Student: What is the target, and where does the binder sit on it?

Tutor: It is the biofilm growth-associated repressor from Alphaproteobacteria. The site is mostly helical, with hydrophobic side chains alongside polar and charged ones, and includes some loop residues. The structures and binding effects here all come from computation rather than measurement.

Student: The target's sequence is: MTLQAVNLEGNASQKSESSLDTDQTSIFLKAIAHEGRLSILCRLAEGEASVSDLEALLNARQAAVSQQLARLRQEGLVNTRRQGKAIYYSLDKSSVRSNIEGLFRTFCVD

The starting design, a 69-residue minibinder, is: SIHGKAARFLGLLLERPDLKSKKVFKDIYDLLIRQIKTIKSPSVRRRARSLARIAKRKIKEAEAAEAAQ

Predicted complex (target, then binder):
Amino acid sequence: MTLQAVNLEGNASQKSESSLDTDQTSIFLKAIAHEGRLSILCRLAEGEASVSDLEALLNARQAAVSQQLARLRQEGLVNTRRQGKAIYYSLDKSSVRSNIEGLFRTFCVD
Amino acid sequence: SIHGKAARFLGLLLERPDLKSKKVFKDIYDLLIRQIKTIKSPSVRRRARSLARIAKRKIKEAEAAEAAQ
């Protein structure tokens, strides 16, 4: 049996055999270096949230929260969904960073 | 705590055998050093210091490997 048989076992094999994308890892690490962004990302690991939810979490003005959210969106770490007049944020599900964000999500959720 | 969860994540990242990038090790080191000042839990702060020492060692190892090329 070859290495290919091991890879049929799933995500753990792929994660242990893949090299990390250093640029995407650096982007993620820089994002979580700011305490407010770390809190936002951990809250979004539990599910989507409106800006009002995140304002309450951070005890911060809407403009300050919106600035951090815009940065996270620019870096590709979060996505938006509009429902009526409200905008909801969620973690990005794009493939290349899912190993890092999946690991982070696991440790953020109690 | 949020800081405790971040420290666990960074510890697991530092242990990955496929992580060899000096840039990533420096980013981890900088993050830990900056956060130590804000961590209130003594046990989490102690872990953050320990992880920072590991990251610094990995930076030096990566630098030595580059110099040998």

Each trial is compared with the best design so far, the baseline. How does the first, p.Leu10Met/p.Leu31Lys, fare?

Tutor: Predicted affinity decreases. Leu31, in the binder's second helix, rests against target Leu29, Ile32 and Ala33, while Leu10, in its first helix, only grazes Leu29. A charged lysine may suit that nonpolar patch poorly, but the variant has no reliable pose, and neither mutation is tested alone.

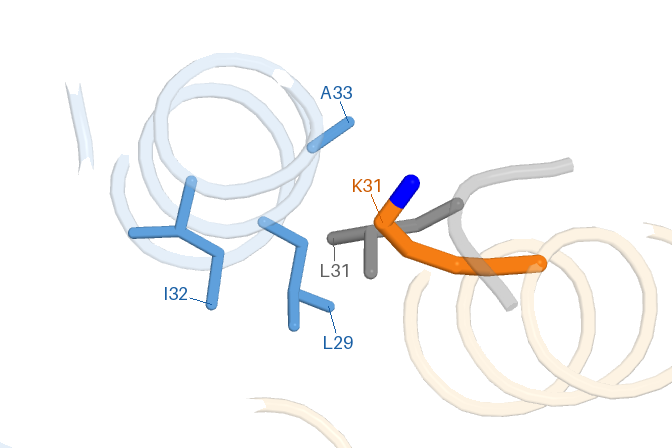
Binder p.Leu31Lys beside target Leu29, Ile32 and Ala33, with the old side chain gray, the new one orange and target residues blue. Each close-up shows one of several predicted models, with close polar atoms joined by dashes; the discussion ignores those that don't recur across predictions.

Student: What about p.Asp18Glu, in the loop between those helices?

Tutor: It is expected to hurt. Binder Asp18 only brushes target Ser18, Ser19 and Leu20, and glutamate keeps its charge while adding a methylene. The variant cannot be placed confidently, and such faint contacts don't explain why.

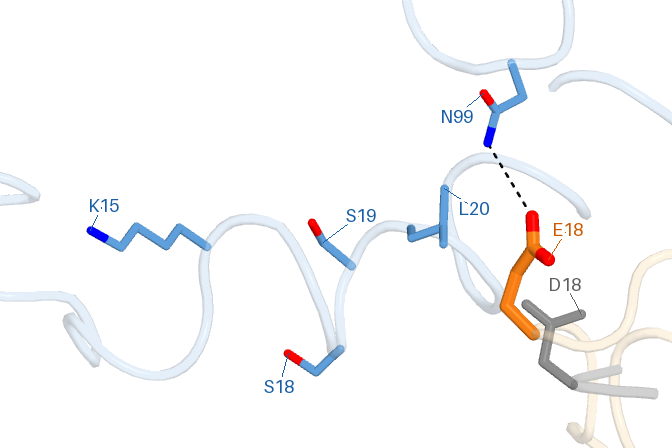
Binder p.Asp18Glu with target Ser18, Ser19 and Leu20.

Student: And p.Leu31Met/p.Gln35Asn?

Tutor: Predicted affinity decreases sharply. Binder Gln35 hydrogen-bonds to the backbone of target Ala33, which the shorter asparagine might not reach, and methionine may fit the neighboring patch differently from leucine. Without a dependable pose, either could be responsible.

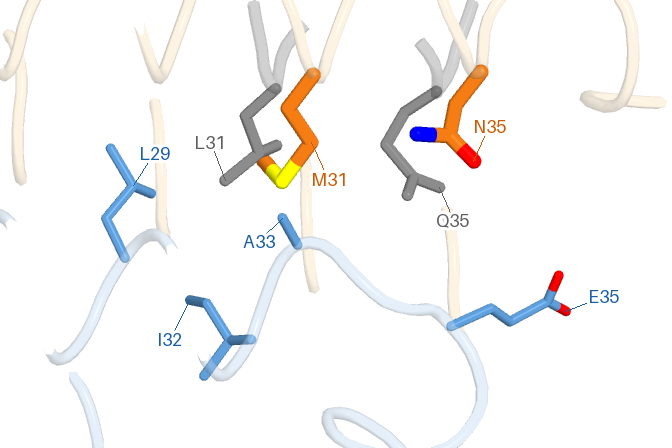
Binder p.Leu31Met/p.Gln35Asn with target Leu29, Ile32, Ala33 and Glu35.

Student: What does p.Lys23Arg/p.Thr38Ile do?

Tutor: It is expected to help, and becomes the baseline. In the binder's second helix, Lys23 hardly meets target Asp23 and Ser26, whereas arginine packs against Asp23, forms a salt bridge with it and hydrogen-bonds to the backbone of target Thr22. Binder Thr38 has no steady contact, and isoleucine just reaches target Glu35. Arginine makes the more visible change, but the gain belongs to the pair.

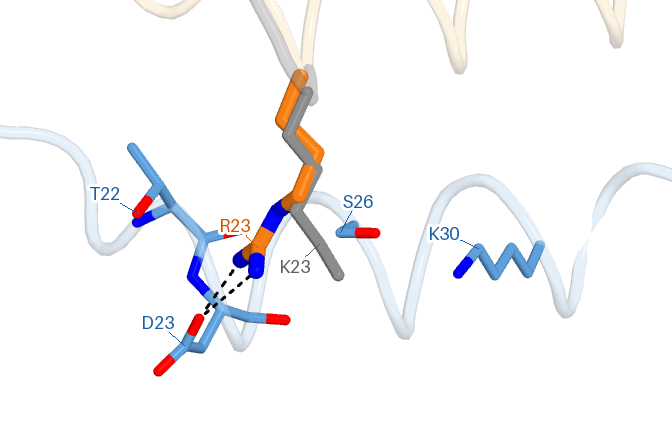
Binder p.Lys23Arg with target Thr22, Asp23, Ser26 and Lys30.

Student: How does p.Leu31Ala compare with that baseline?

Tutor: Predicted affinity decreases greatly. No trustworthy pose emerges, but alanine presumably gives up much of leucine's packing against target Leu29, Ile32 and Ala33, which this particular baseline seems to depend on.

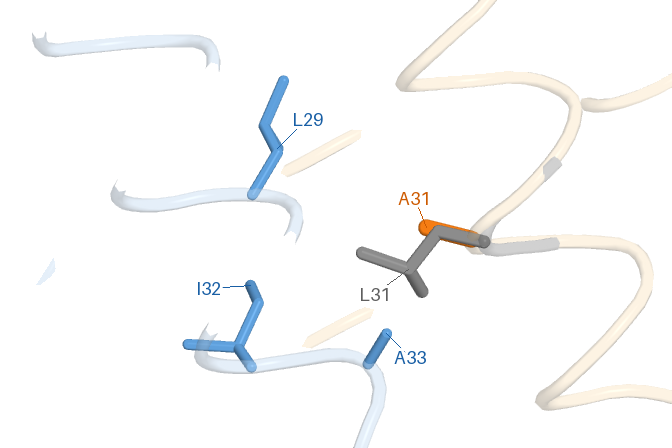
Binder p.Leu31Ala, laid onto the earlier design's pose, with target Leu29, Ile32 and Ala33.

Student: What happens with p.Arg16Tyr/p.Asp27Tyr?

Tutor: The pair is expected to hurt badly. Binder loop residue Arg16 lies against target Leu20, and binder Asp27 hydrogen-bonds to target Ser26 while touching Leu29. A bulky ring at position 27 might disrupt that close polar contact, though the variant's placement is uncertain and the mutations come together.

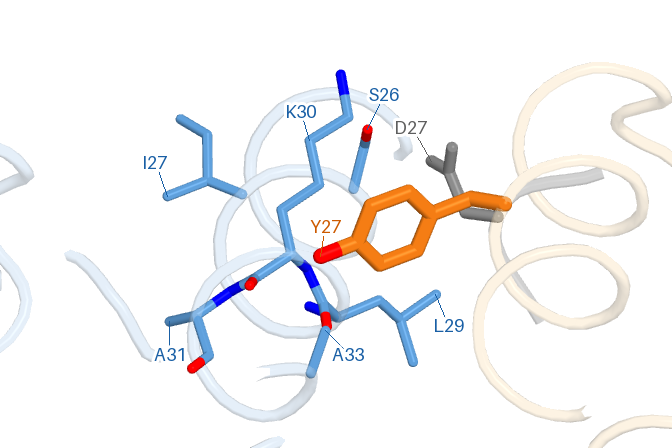
Binder p.Asp27Tyr, laid onto the earlier design's pose, with target Ser26, Leu29 and Lys30.

Student: And p.Gly4Ala/p.Arg23Gln?

Tutor: There is a large decrease in predicted affinity. Binder Gly4 has no lasting target contact, while glutamine cannot keep binder Arg23's salt bridge to target Asp23. That doesn't establish that the bridge is essential: the added methyl at position 4 could also matter, and there is no reliable pose to consult.

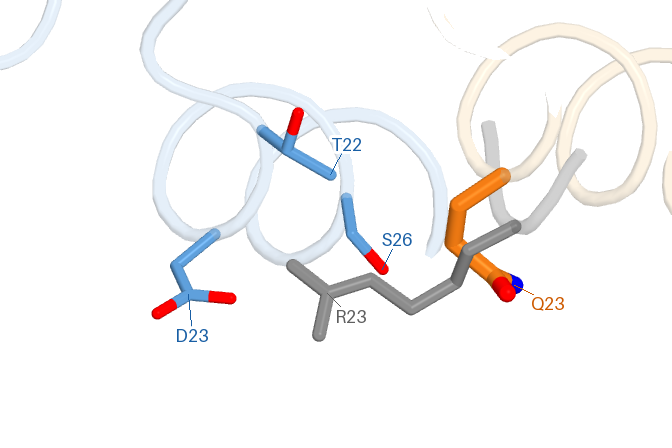
Binder p.Arg23Gln with target Thr22, Asp23 and Ser26.

Student: How about p.Phe9Ile/p.Asp27Gln?

Tutor: Predicted affinity decreases. Phe9, in the binder's first helix, nestles among target Phe28, Ile32, Leu103, Phe104 and Phe107. Isoleucine keeps the phenylalanines but loses Ile32 and Leu103, whereas binder Gln27 preserves aspartate's contacts. Elsewhere, binder Ile2 loses target Cys42, and binder Arg23 trades its Thr22 bond and Asp23 packing for a hydrogen bond to target Ser26. Poorer filling of the hydrophobic pocket is a plausible cause, though it isn't isolated.

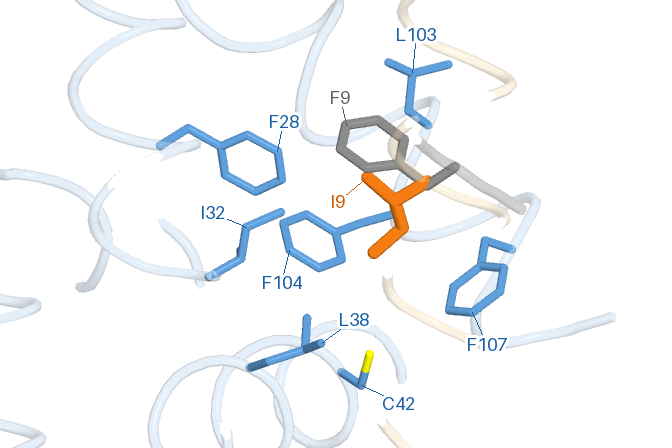
Binder p.Phe9Ile with target Phe28, Ile32, Leu103, Phe104 and Phe107.

Student: What comes of p.His3Gln/p.Arg34Asp?

Tutor: It is expected to hurt considerably. Binder His3 only skims target Glu35, and binder Arg34 has no steady partner on the target. The variant has no convincing pose, and these contacts leave the result unexplained.

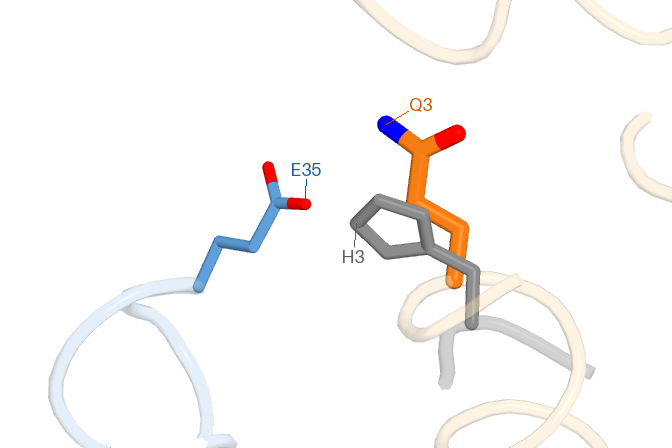
Binder p.His3Gln with target Glu35.

Student: And p.Gln35Trp?

Tutor: Predicted affinity increases greatly, making this the baseline. Binder Trp35 keeps the hydrogen bond to the backbone of target Ala33 and adds packing against target Ile32 and Leu38. An indole offers both a hydrogen-bond donor and a broad nonpolar face, which probably suits a backbone carbonyl beside hydrophobic side chains. The gain comes despite binder Phe9 losing target Ile32 and binder Arg23 losing its bond to target Thr22.

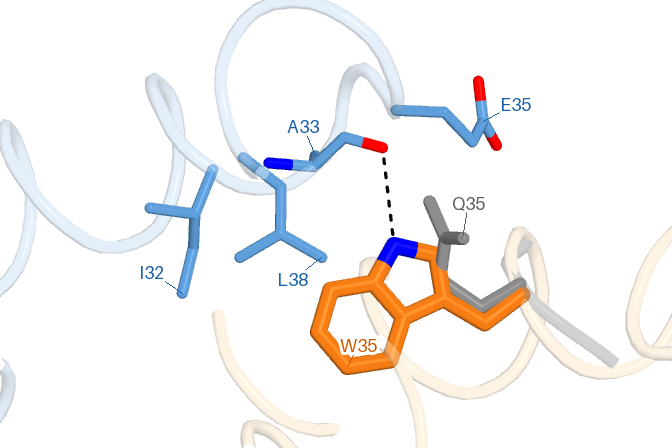
Binder p.Gln35Trp with target Ile32, Ala33, Glu35 and Leu38.

Student: What about p.Leu12Ser/p.Leu31Ala?

Tutor: The pair is expected to help, and both mutations join the baseline. Binder Ser12 touches target Phe107 as leucine does, while binder Ala31 retains only target Ala33. Around them, binder Phe9 regains target Ile32, binder Trp35 gains a hydrogen bond to that residue's backbone, and binder Asp27 reaches target Lys30, although binder Val24 loses target Thr22.

Student: How does that square with the earlier p.Leu31Ala trial?

Tutor: The surroundings differ. With binder Trp35 now covering target Ile32, a smaller neighbor a helical turn away may let the interface settle. That is an inference, since Ser12 arrives in the same trial.

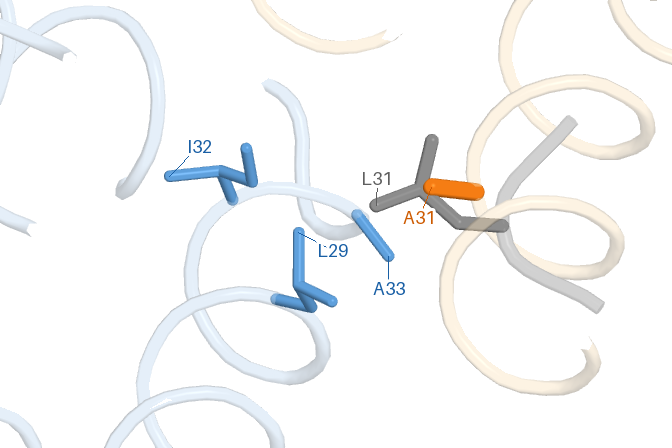
Binder p.Leu31Ala with target Leu29, Ile32 and Ala33.

Student: How does p.Arg16Gln fare?

Tutor: Predicted affinity is about the same, so the baseline stays. Binder Arg16's packing against target Leu20 gives way to a glancing contact with target Leu103, suggesting that this loop position contributes little.

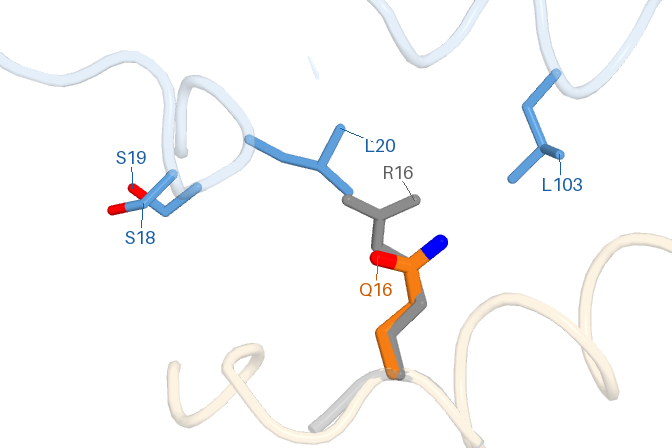
Binder p.Arg16Gln with target Ser18, Ser19, Leu20 and Leu103.

Student: And p.Asp27Glu?

Tutor: It is expected to make little difference and isn't kept. Binder Glu27 preserves the contacts with target Ser26, Leu29 and Lys30 and adds a salt bridge to Lys30, while binder Arg23 loses its packing against target Asp23. The changes may offset each other, or the new bridge may be worth little in competition with water.

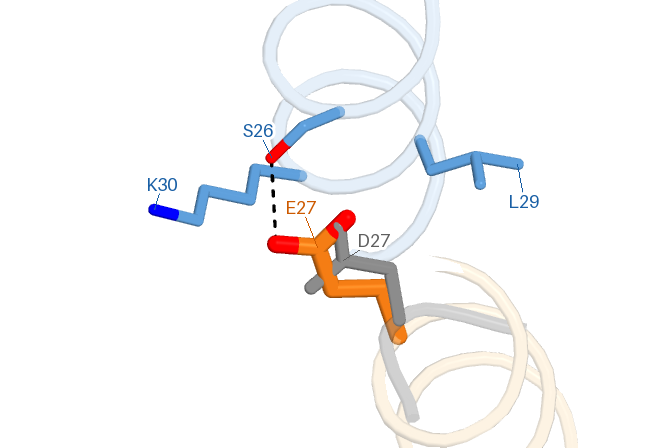
Binder p.Asp27Glu with target Ser26, Leu29 and Lys30.

Student: What does p.Arg23Glu/p.Ile38Thr do?

Tutor: Predicted affinity holds roughly steady, and the baseline stands. Binder Glu23 replaces the salt bridge with a like charge near target Asp23, while binder Thr38 swaps packing against target Glu35 for a hydrogen bond. One may compensate for the other, or neither may matter much. Either way, the bridge appears dispensable here.

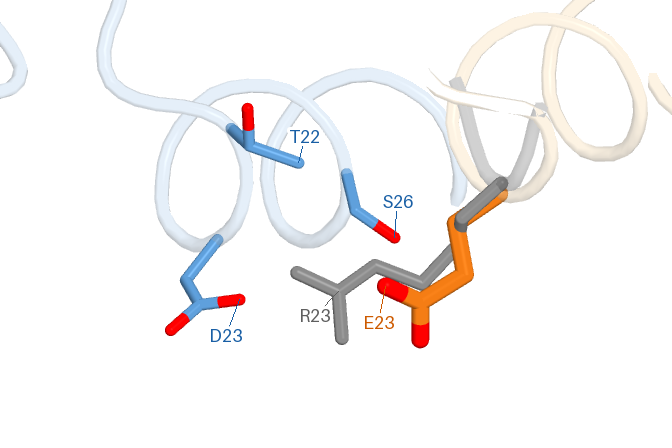
Binder p.Arg23Glu with target Thr22, Asp23 and Ser26.

Student: What about p.Leu13Asn?

Tutor: Predicted affinity decreases steeply. Leu13, in the binder's first helix, sits against target Ile100. The variant cannot be positioned reliably, but polar asparagine likely suits that hydrophobic contact poorly and may also weaken the helix.

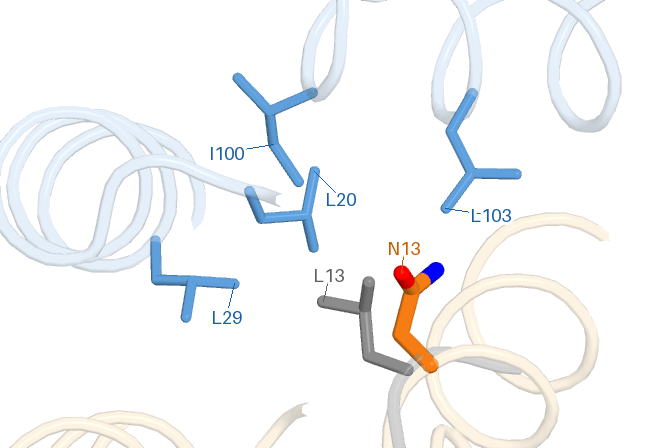
Binder p.Leu13Asn, laid onto the earlier design's pose, with target Leu20, Leu29, Ile100 and Leu103.

Student: And p.Arg16Tyr/p.Ile38Val?

Tutor: The expected effect is about neutral, so neither is kept. Binder Tyr16 retains target Leu20, adds packing against Ser18 and Leu103, and hydrogen-bonds to the Ser18 backbone. The shorter binder Val38 scarcely reaches target Glu35. Extra contacts thus need not raise predicted affinity. Tyrosine's tolerance here also points toward Tyr27 as the trouble in the earlier tyrosine pair, though the baseline differs.

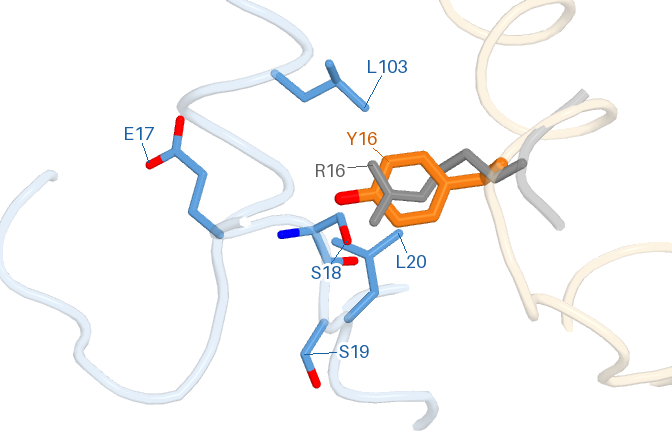
Binder p.Arg16Tyr with target Ser18, Leu20 and Leu103.

Student: Which design is best overall?

Tutor: The one carrying p.Leu12Ser/p.Lys23Arg/p.Leu31Ala/p.Gln35Trp/p.Thr38Ile. Its predicted affinity is far above the starting design's, and its interface is modelled with confidence.

Its sequence is: SIHGKAARFLGSLLERPDLKSKRVFKDIYDALIRWIKIIKSPSVRRRARSLARIAKRKIKEAEAAEAAQ

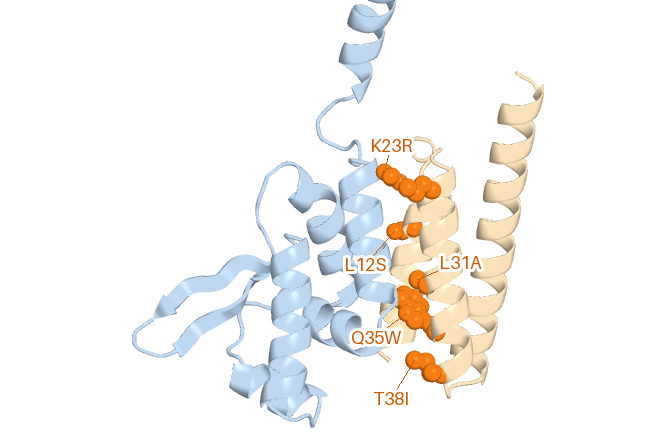
The whole final complex, with the target pale blue, the binder pale orange and side chains that differ from the start as orange spheres.

Student: So what does this target want from a binder?

Tutor: The predictions favor a hydrophobic center with aromatic anchors. The clearest case is tryptophan at binder position 35, covering target Ile32 and Leu38 while hydrogen-bonding to the backbone. They also favor nonpolar Leu13 against target Ile100 and, less certainly, Phe9 in the pocket around target Phe28 and Phe104. Binder Ile2 and Ile28 extend the packing, though no trial tests them.

Binder position 31 depends on context: leucine is favored alongside Gln35, but alanine works with Trp35 and Ser12. At position 27, aspartate or glutamate can hydrogen-bond to target Ser26. Binder positions 16, 23 and 38 appear more forgiving once the center is in place.

The predictions argue against asparagine at binder position 13 and, from paired mutations only, against a smaller side chain at 9, a bulky ring at 27 or a charge at 31.